Scientist: The target is a Cupriavidus protein containing an RNA polymerase sigma factor 70 region 4 type 2 domain.

Its sequence, possibly just one domain, is: MASNDWVKDRLRSWAAWLHKGNGGRGYGESSLTIDEARTVPVRPFVATFEDECERTHKAVLKLPLDMRKVAMGFYVDGLPACDVAKRVKVSERQAYHMKKTLHVMVKYCLENQNVKRPPFHLLLQSVQ

The starting 63-residue minibinder is: QEEAEEALYRRIKGSSAFRRVRRYLRRRYRLDSVIANLIAFDLLERYGGDAERAIEEFEKAIQ

Folding the sequences together gives this model.
């Protein structure tokens, strides 16, 4: 069955995107004044990356508060499991379990962009 | 906004309804505490702290 490795890469990209101050716009107003020499064929790679990161951001926002804290702790703040565990008041082992659950929930929300939250079946499937 | 969300989180997590739903899930479905906590919180957020209704709706949802 497909691994969740690509989800980890999406979360890492999302974290880097947030650290650049994105959650909004990149550079300022100079990019808003279009130089007319450009024609349609050029697709900026940055726009695709930002679109993917915005989708990941929206997916994380659909998760329960504890899952959002876990995502921020492990990926955005780069905290070790002991510190993440303190934030959500669980054991270190449970924090790792929450990290695995985070990947399952984010994957589902990325594959199902119209849902408002992950369904309960998803959480039951992540158990053994 | 974030403060209000945190206050709701603490209220639910500290309620007897939460402990009741969590215990049910762990005993009936042998869920670990991580998964049981996540499901119990979601249910009680949806159903206004009503543990009996939360359990009933969960059973419907997993059929």
């Amino acid at each position: 069955m497909a691994s969740n490795d690509w989800v980890k890469d999406r979360l890492r990209s999302w974290a880097a995107w947030l650290h650049k101050g994105n959650g909004g716009r990149g550079y300022g107003e100079s990019s808003l004044t279009i130089d007319e020499a450009r024609t349609v064929p050029v697709r900026p790679f940055v726009a695709t990356f930002e679109d993917e990161c915005e989708r990941t951001h929206k997916a994380v926002l659909k998760l329960p508060l504890d899952m959002r804290k876990v995502a921020m702790g492990f990926y955005v703040d780069g905290l070790p499991a002991c510190d993440v565990a303190k934030r959500v008041k669980v054991s270190e082992r449970q924090a790792y379990h929450m990290k695995k659950t985070l990947h399952v929930m984010v994957k589902y929300c990325l594959e199902n962009q119209n849902v408002k939250r992950p369904p309960f079946h998803l959480l039951l499937q992540s158990v053994q | 906004q974030e403060e209000a969300e945190e206050a709701l989180y603490r209220r639910i997590k500290g309620s007897s309804a939460f402990r009741r739903v969590r215990r049910y899930l762990r005993r009936r479905y042998r869920l670990d505490s991580v998964i049981a906590n996540l499901i119990a919180f979601d249910l009680l957020e949806r159903y206004g702290g009503d543990a009996e209704r939360a359990i009933e709706e969960f059973e419907k949802a997993i059929q």

Where does it sit?

Colleague: Across the target's helices around Leu65 and His97, and its C-terminal stretch. All structures and binding changes here are computed predictions, unconfirmed by measurement. Each mutant is compared with the parent sequence, the best design so far.

Scientist: In a binder loop, Asp32 hydrogen-bonds to target His97; in helix 4, Phe58 rests against target Phe120 and Leu124. After D32Y and F58Y, does the binder attach better?

Colleague: Yes, far better in the prediction, making this the parent sequence. The binder shifts, with Tyr32 against target His97 and Tyr58 against target His121. Aromatic rings may suit these histidines, though neither mutation can be credited alone.

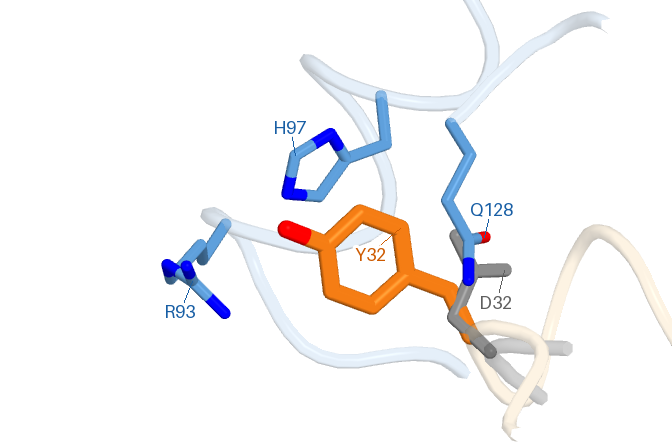
D32Y beside target Arg93, His97 and Gln128, with the old side chain gray, the new orange and the target blue. In every panel, a dashed line is a polar contact in that particular model; the text counts only contacts that most of the models share.

Scientist: Does Y58D, replacing that ring against target His121, leave binding better or worse?

Colleague: Far worse, as modelled, with no reliable placement. A short, charged side chain probably cannot supply the packing of phenylalanine or tyrosine.

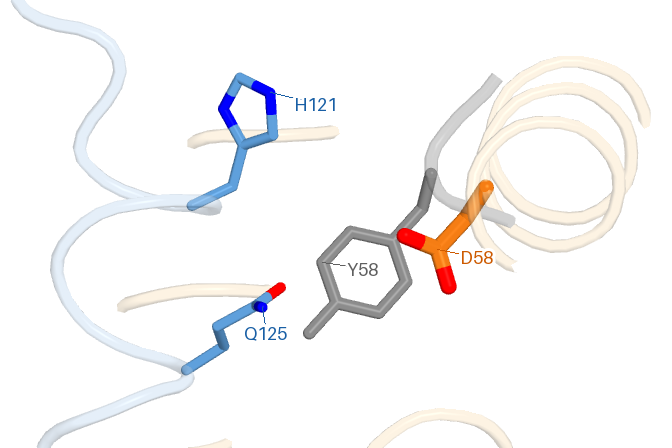
Y58D overlaid on the parent's pose, near target His121 and Gln125.

Scientist: In binder helix 3, Ser33 grazes target Gln94, while Asp42 contacts target Phe120 and hydrogen-bonds to His121's backbone and side chain. Characterise S33R with D42G.

Colleague: Greatly impaired predicted binding. Neither new residue keeps steady hold of the target. Losing the aspartate's hydrogen bonds is a plausible cause, but S33R may contribute.

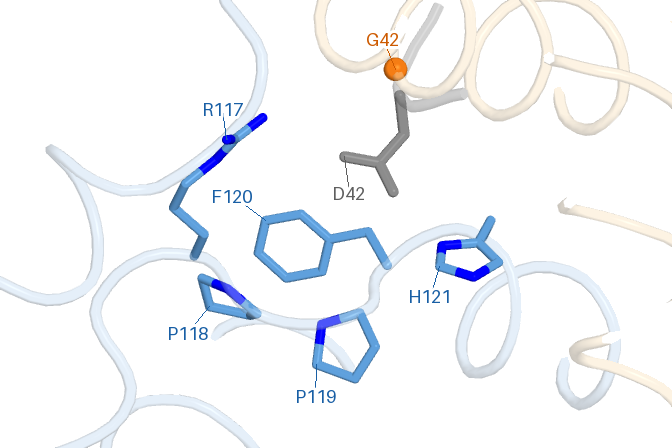
D42G with target residues Arg117 through His121.

Scientist: Binder Arg46 lies against target Arg117 and His121 and hydrogen-bonds to Pro118's backbone. Does R46N, with D42I replacing the same aspartate, favour binding or disfavour it?

Colleague: The prediction strongly disfavours it, and no dependable complex emerges. Isoleucine's side chain cannot hydrogen-bond, and asparagine may fall short of the target's backbone.

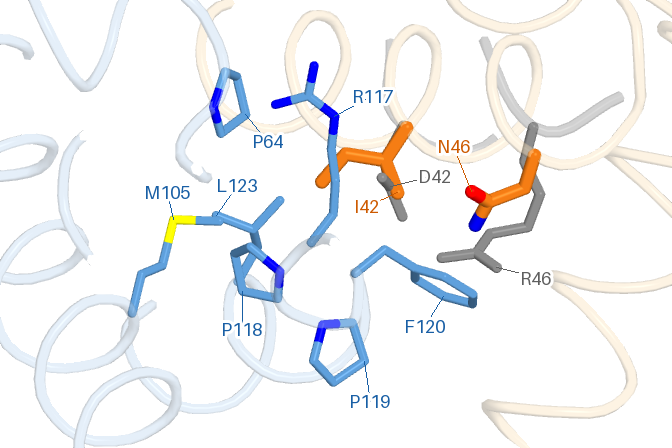
D42I and R46N near target Arg117, Pro118 and Phe120.

Scientist: E5D shortens binder Glu5, which forms a salt bridge from helix 1 to target Arg68, and D42Q alters target His121's partner. Is this mutant better, worse or the same?

Colleague: Far worse, computationally, and its position is uncertain. Glutamine is polar but longer and neutral, so aspartate's charge or reach may matter at 42. The salt bridge could suffer too.

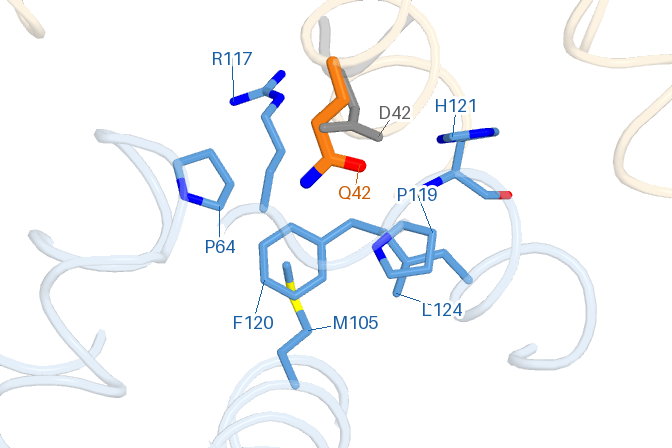
D42Q overlaid on the parent's pose, near target Arg117, Phe120 and His121.

Scientist: Binder Phe41 and Ala61 only brush target Pro64 and Leu122, respectively. Do F41M and A61P improve attachment?

Colleague: No, it is expected to attach far less well. Neither replacement makes steady contact, and binder Tyr9 loses its hydrogen bond to target Asp66. Proline may disturb helix 4, or Phe41 may support the fold.

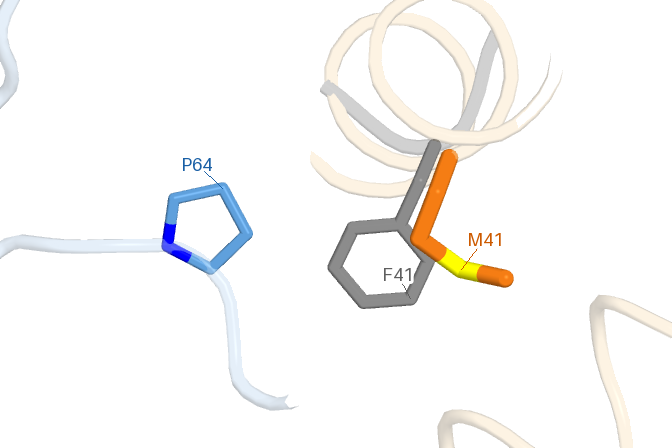
F41M beside target Pro64.

Scientist: D42Y and R46M replace the binder's hydrogen-bonding partners for target His121 and Pro118. Is binding better or worse?

Colleague: Predicted binding is far worse, without a trustworthy arrangement. Tyrosine may crowd the target's backbone, and methionine lacks arginine's hydrogen-bond donors.

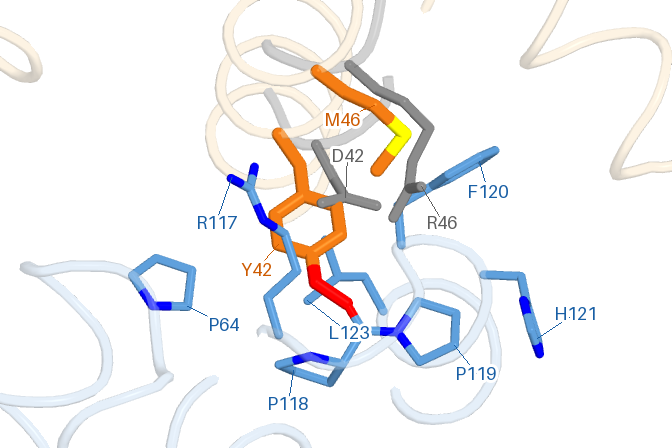
D42Y and R46M near target Arg117, Pro118, Phe120 and His121.

Scientist: Y32D removes the ring against target His97, and R46K replaces the arginine reaching target Pro118. What is the outcome?

Colleague: Impaired binding, by prediction. Binder Asp32 hydrogen-bonds to target His97 and Gln128, but Lys46 only skims target Arg117 and His121, and binder Asp42 loses packing. The new bonds apparently cannot replace what the ring and arginine supply.

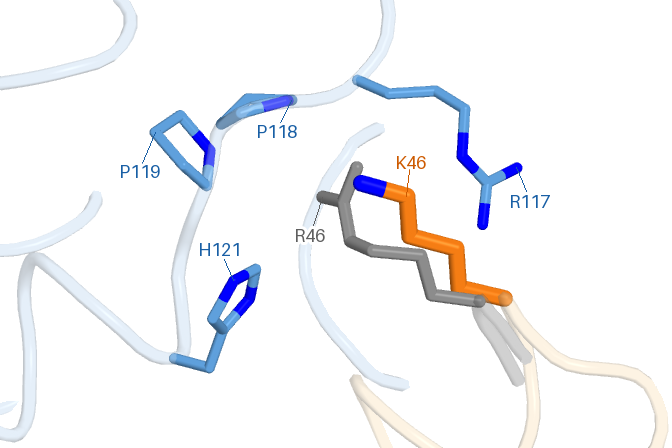
R46K near target Arg117, Pro118 and His121.

Scientist: Binder Leu43, in helix 3, leans on target His121. Does L43T favour binding?

Colleague: It heavily disfavours modelled binding. Thr43 has no lasting target contact, and the binder shifts, bringing its Tyr29 onto the target but breaking its Lys13 salt bridge to target Asp66. Leucine's nonpolar reach probably helps seat the histidine.

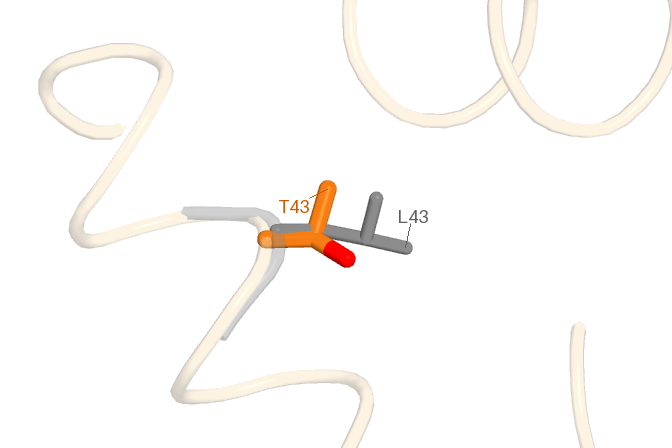
L43T, with the old binder overlaid on the new pose.

Scientist: Binder Leu38, on the same helix, touches target Met67 and Leu124. Is the L38H mutant better, worse or the same?

Colleague: Far worse, the prediction says. Histidine keeps those neighbours and adds target Met105, while binder Asp42 loses packing against target Phe120. A polar ring likely suits this greasy patch poorly.

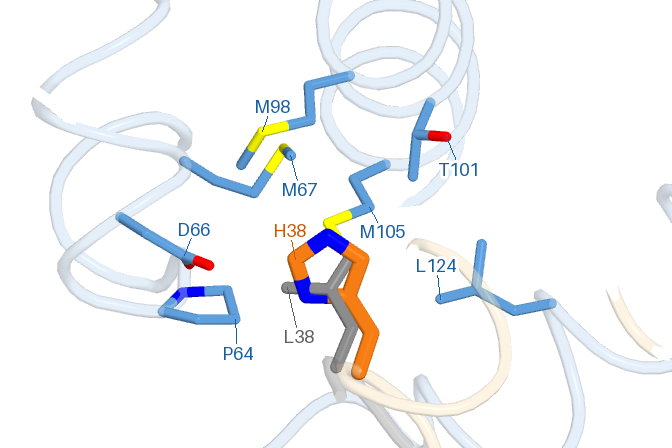
L38H among target Met67, Met105 and Leu124.

Scientist: Binder Glu6, in helix 1, touches target Leu65 and forms a salt bridge with target Lys69. Does the E6Q mutant attach better?

Colleague: No, predicted attachment is about as before, so the parent sequence stays. Glutamine keeps the leucine contact without the salt bridge, suggesting that this charge pair is dispensable.

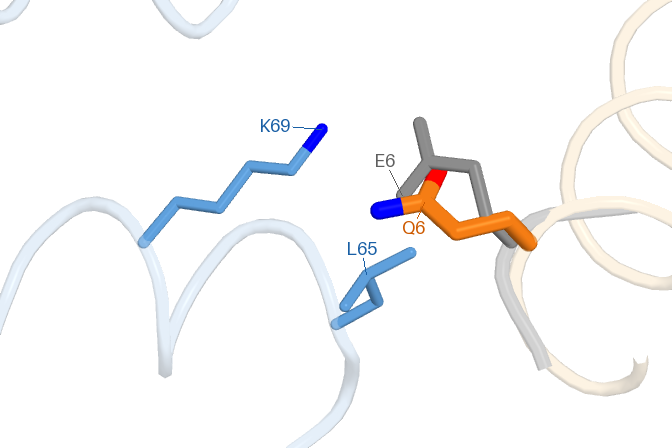
E6Q beside target Leu65 and Lys69.

Scientist: A61G trims the binder alanine that grazes target Leu122. Better or worse?

Colleague: Neither; computed binding looks about equal, and alanine stays. Glycine grazes the same residue, so the methyl group seems to add little.

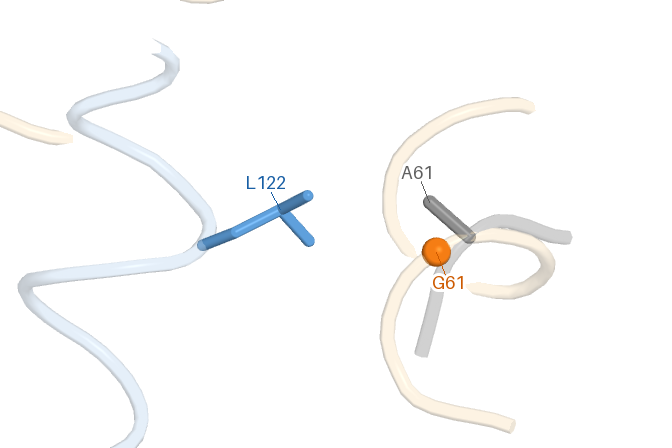
A61G beside target Leu122.

Scientist: Leu31, in the binder's loop, contacts target Gln128. Characterise the outcome of L31Y.

Colleague: Improved predicted binding, and this becomes the parent sequence. Tyr31 lies against target Gln125 instead. Its broad ring may fit this polar edge better, though the contacts alone don't settle why.

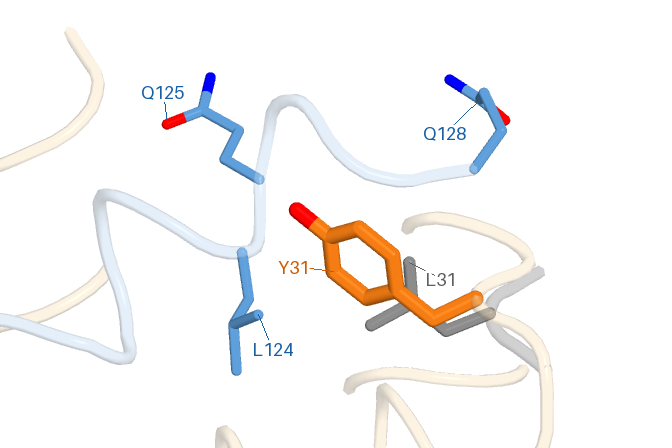
L31Y near target Leu124, Gln125 and Gln128.

Scientist: In binder helix 3, Ile35 meets target His97 and Thr101, and Leu38 meets target Met67 and Leu124. Do I35Y and L38T favour binding or disfavour it?

Colleague: They strongly disfavour it in the model. Tyr35 touches target Thr101 and Leu124, while Thr38 trades leucine's partners for target Pro64. Threonine may underfill the hydrophobic patch, or tyrosine may crowd it.

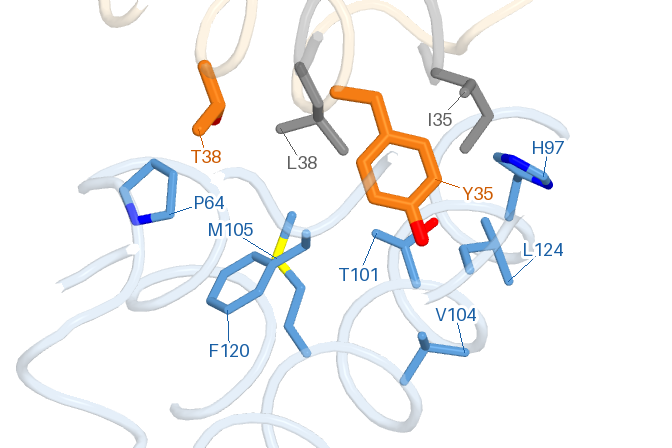
I35Y and L38T near target Pro64, His97, Thr101 and Leu124.

Scientist: Binder Glu2 and Asn37, in helices 1 and 3, have no consistent target contact. How does the mutant with E2F and N37R compare?

Colleague: Far worse for predicted binding, with no convincing docked position. The contacts don't explain this.

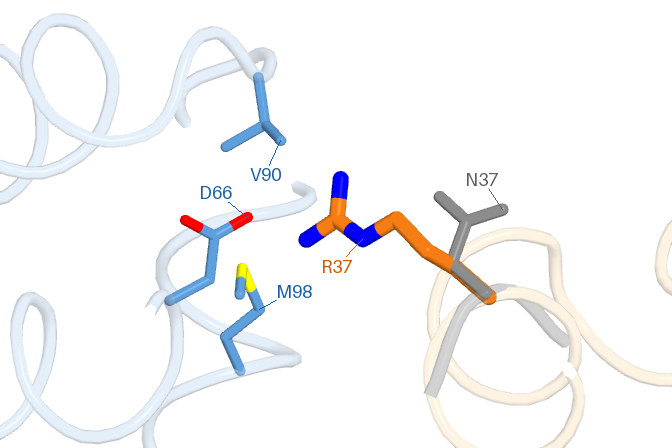
N37R overlaid on the parent's pose, near target Asp66, Val90 and Met98.

Scientist: Y31I removes the ring against target Gln125, and L38Y enlarges the residue against target Met67 and Leu124. Does the binder attach better?

Colleague: No, far less well as computed, and it cannot be placed reliably. Either mutation could be responsible, but tyrosine, like histidine and threonine, may lack the shape and nonpolar character needed at 38.

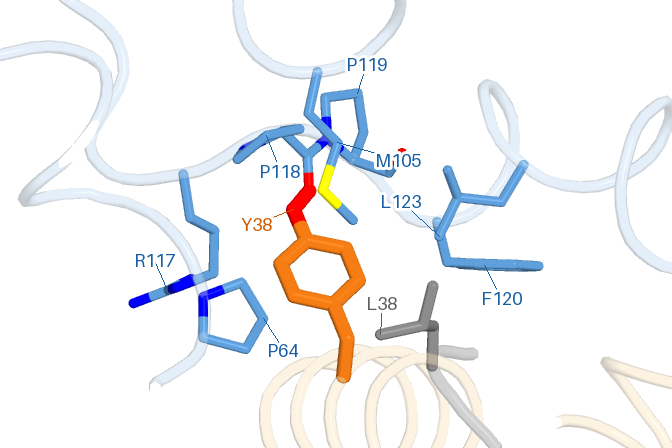
L38Y near target Pro64, Met105, Phe120 and Leu123.

Scientist: Which design is best overall?

Colleague: The one carrying L31Y, D32Y and F58Y, predicted to bind far better than the start, with a confidently modelled interface.

Its sequence is: QEEAEEALYRRIKGSSAFRRVRRYLRRRYRYYSVIANLIAFDLLERYGGDAERAIEEYEKAIQ

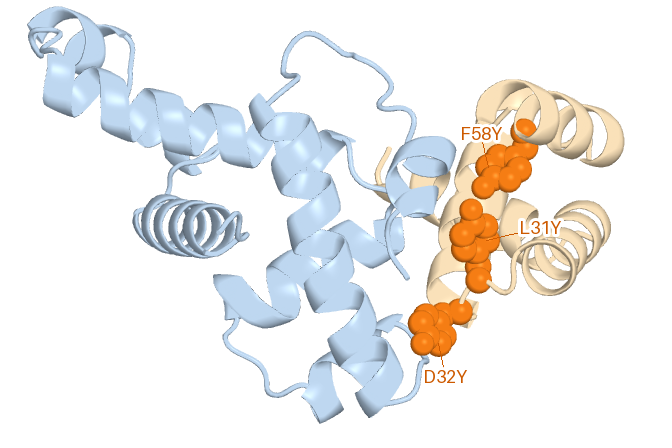
The final complex, with the target pale blue, the binder pale orange and the side chains changed from the start as orange spheres.

Scientist: What does this target want from a binder?

Colleague: The predictions favour aliphatic side chains along binder helix 3: Val34 and Ile35 by target His97, Leu38 against target Met67 and Leu124, and Ile39 and Leu43 against target His121. They also favour binder Asp42 and Arg46, which hydrogen-bond to the target's backbone between Arg117 and His121, although neither is mutated alone.

Around that core, they favour tyrosines at binder positions 31, 32 and 58, facing target Gln125, His97 and His121, respectively. Binder Glu5 and Lys13 complement target Arg68 and Asp66, while the binder's Glu6 charge and Ala61 methyl appear optional.

They argue against polar replacements at binder positions 38 and 43, aspartate at 58 and, on the evidence of paired mutations, replacing Asp42 or Arg46 or putting proline at 61.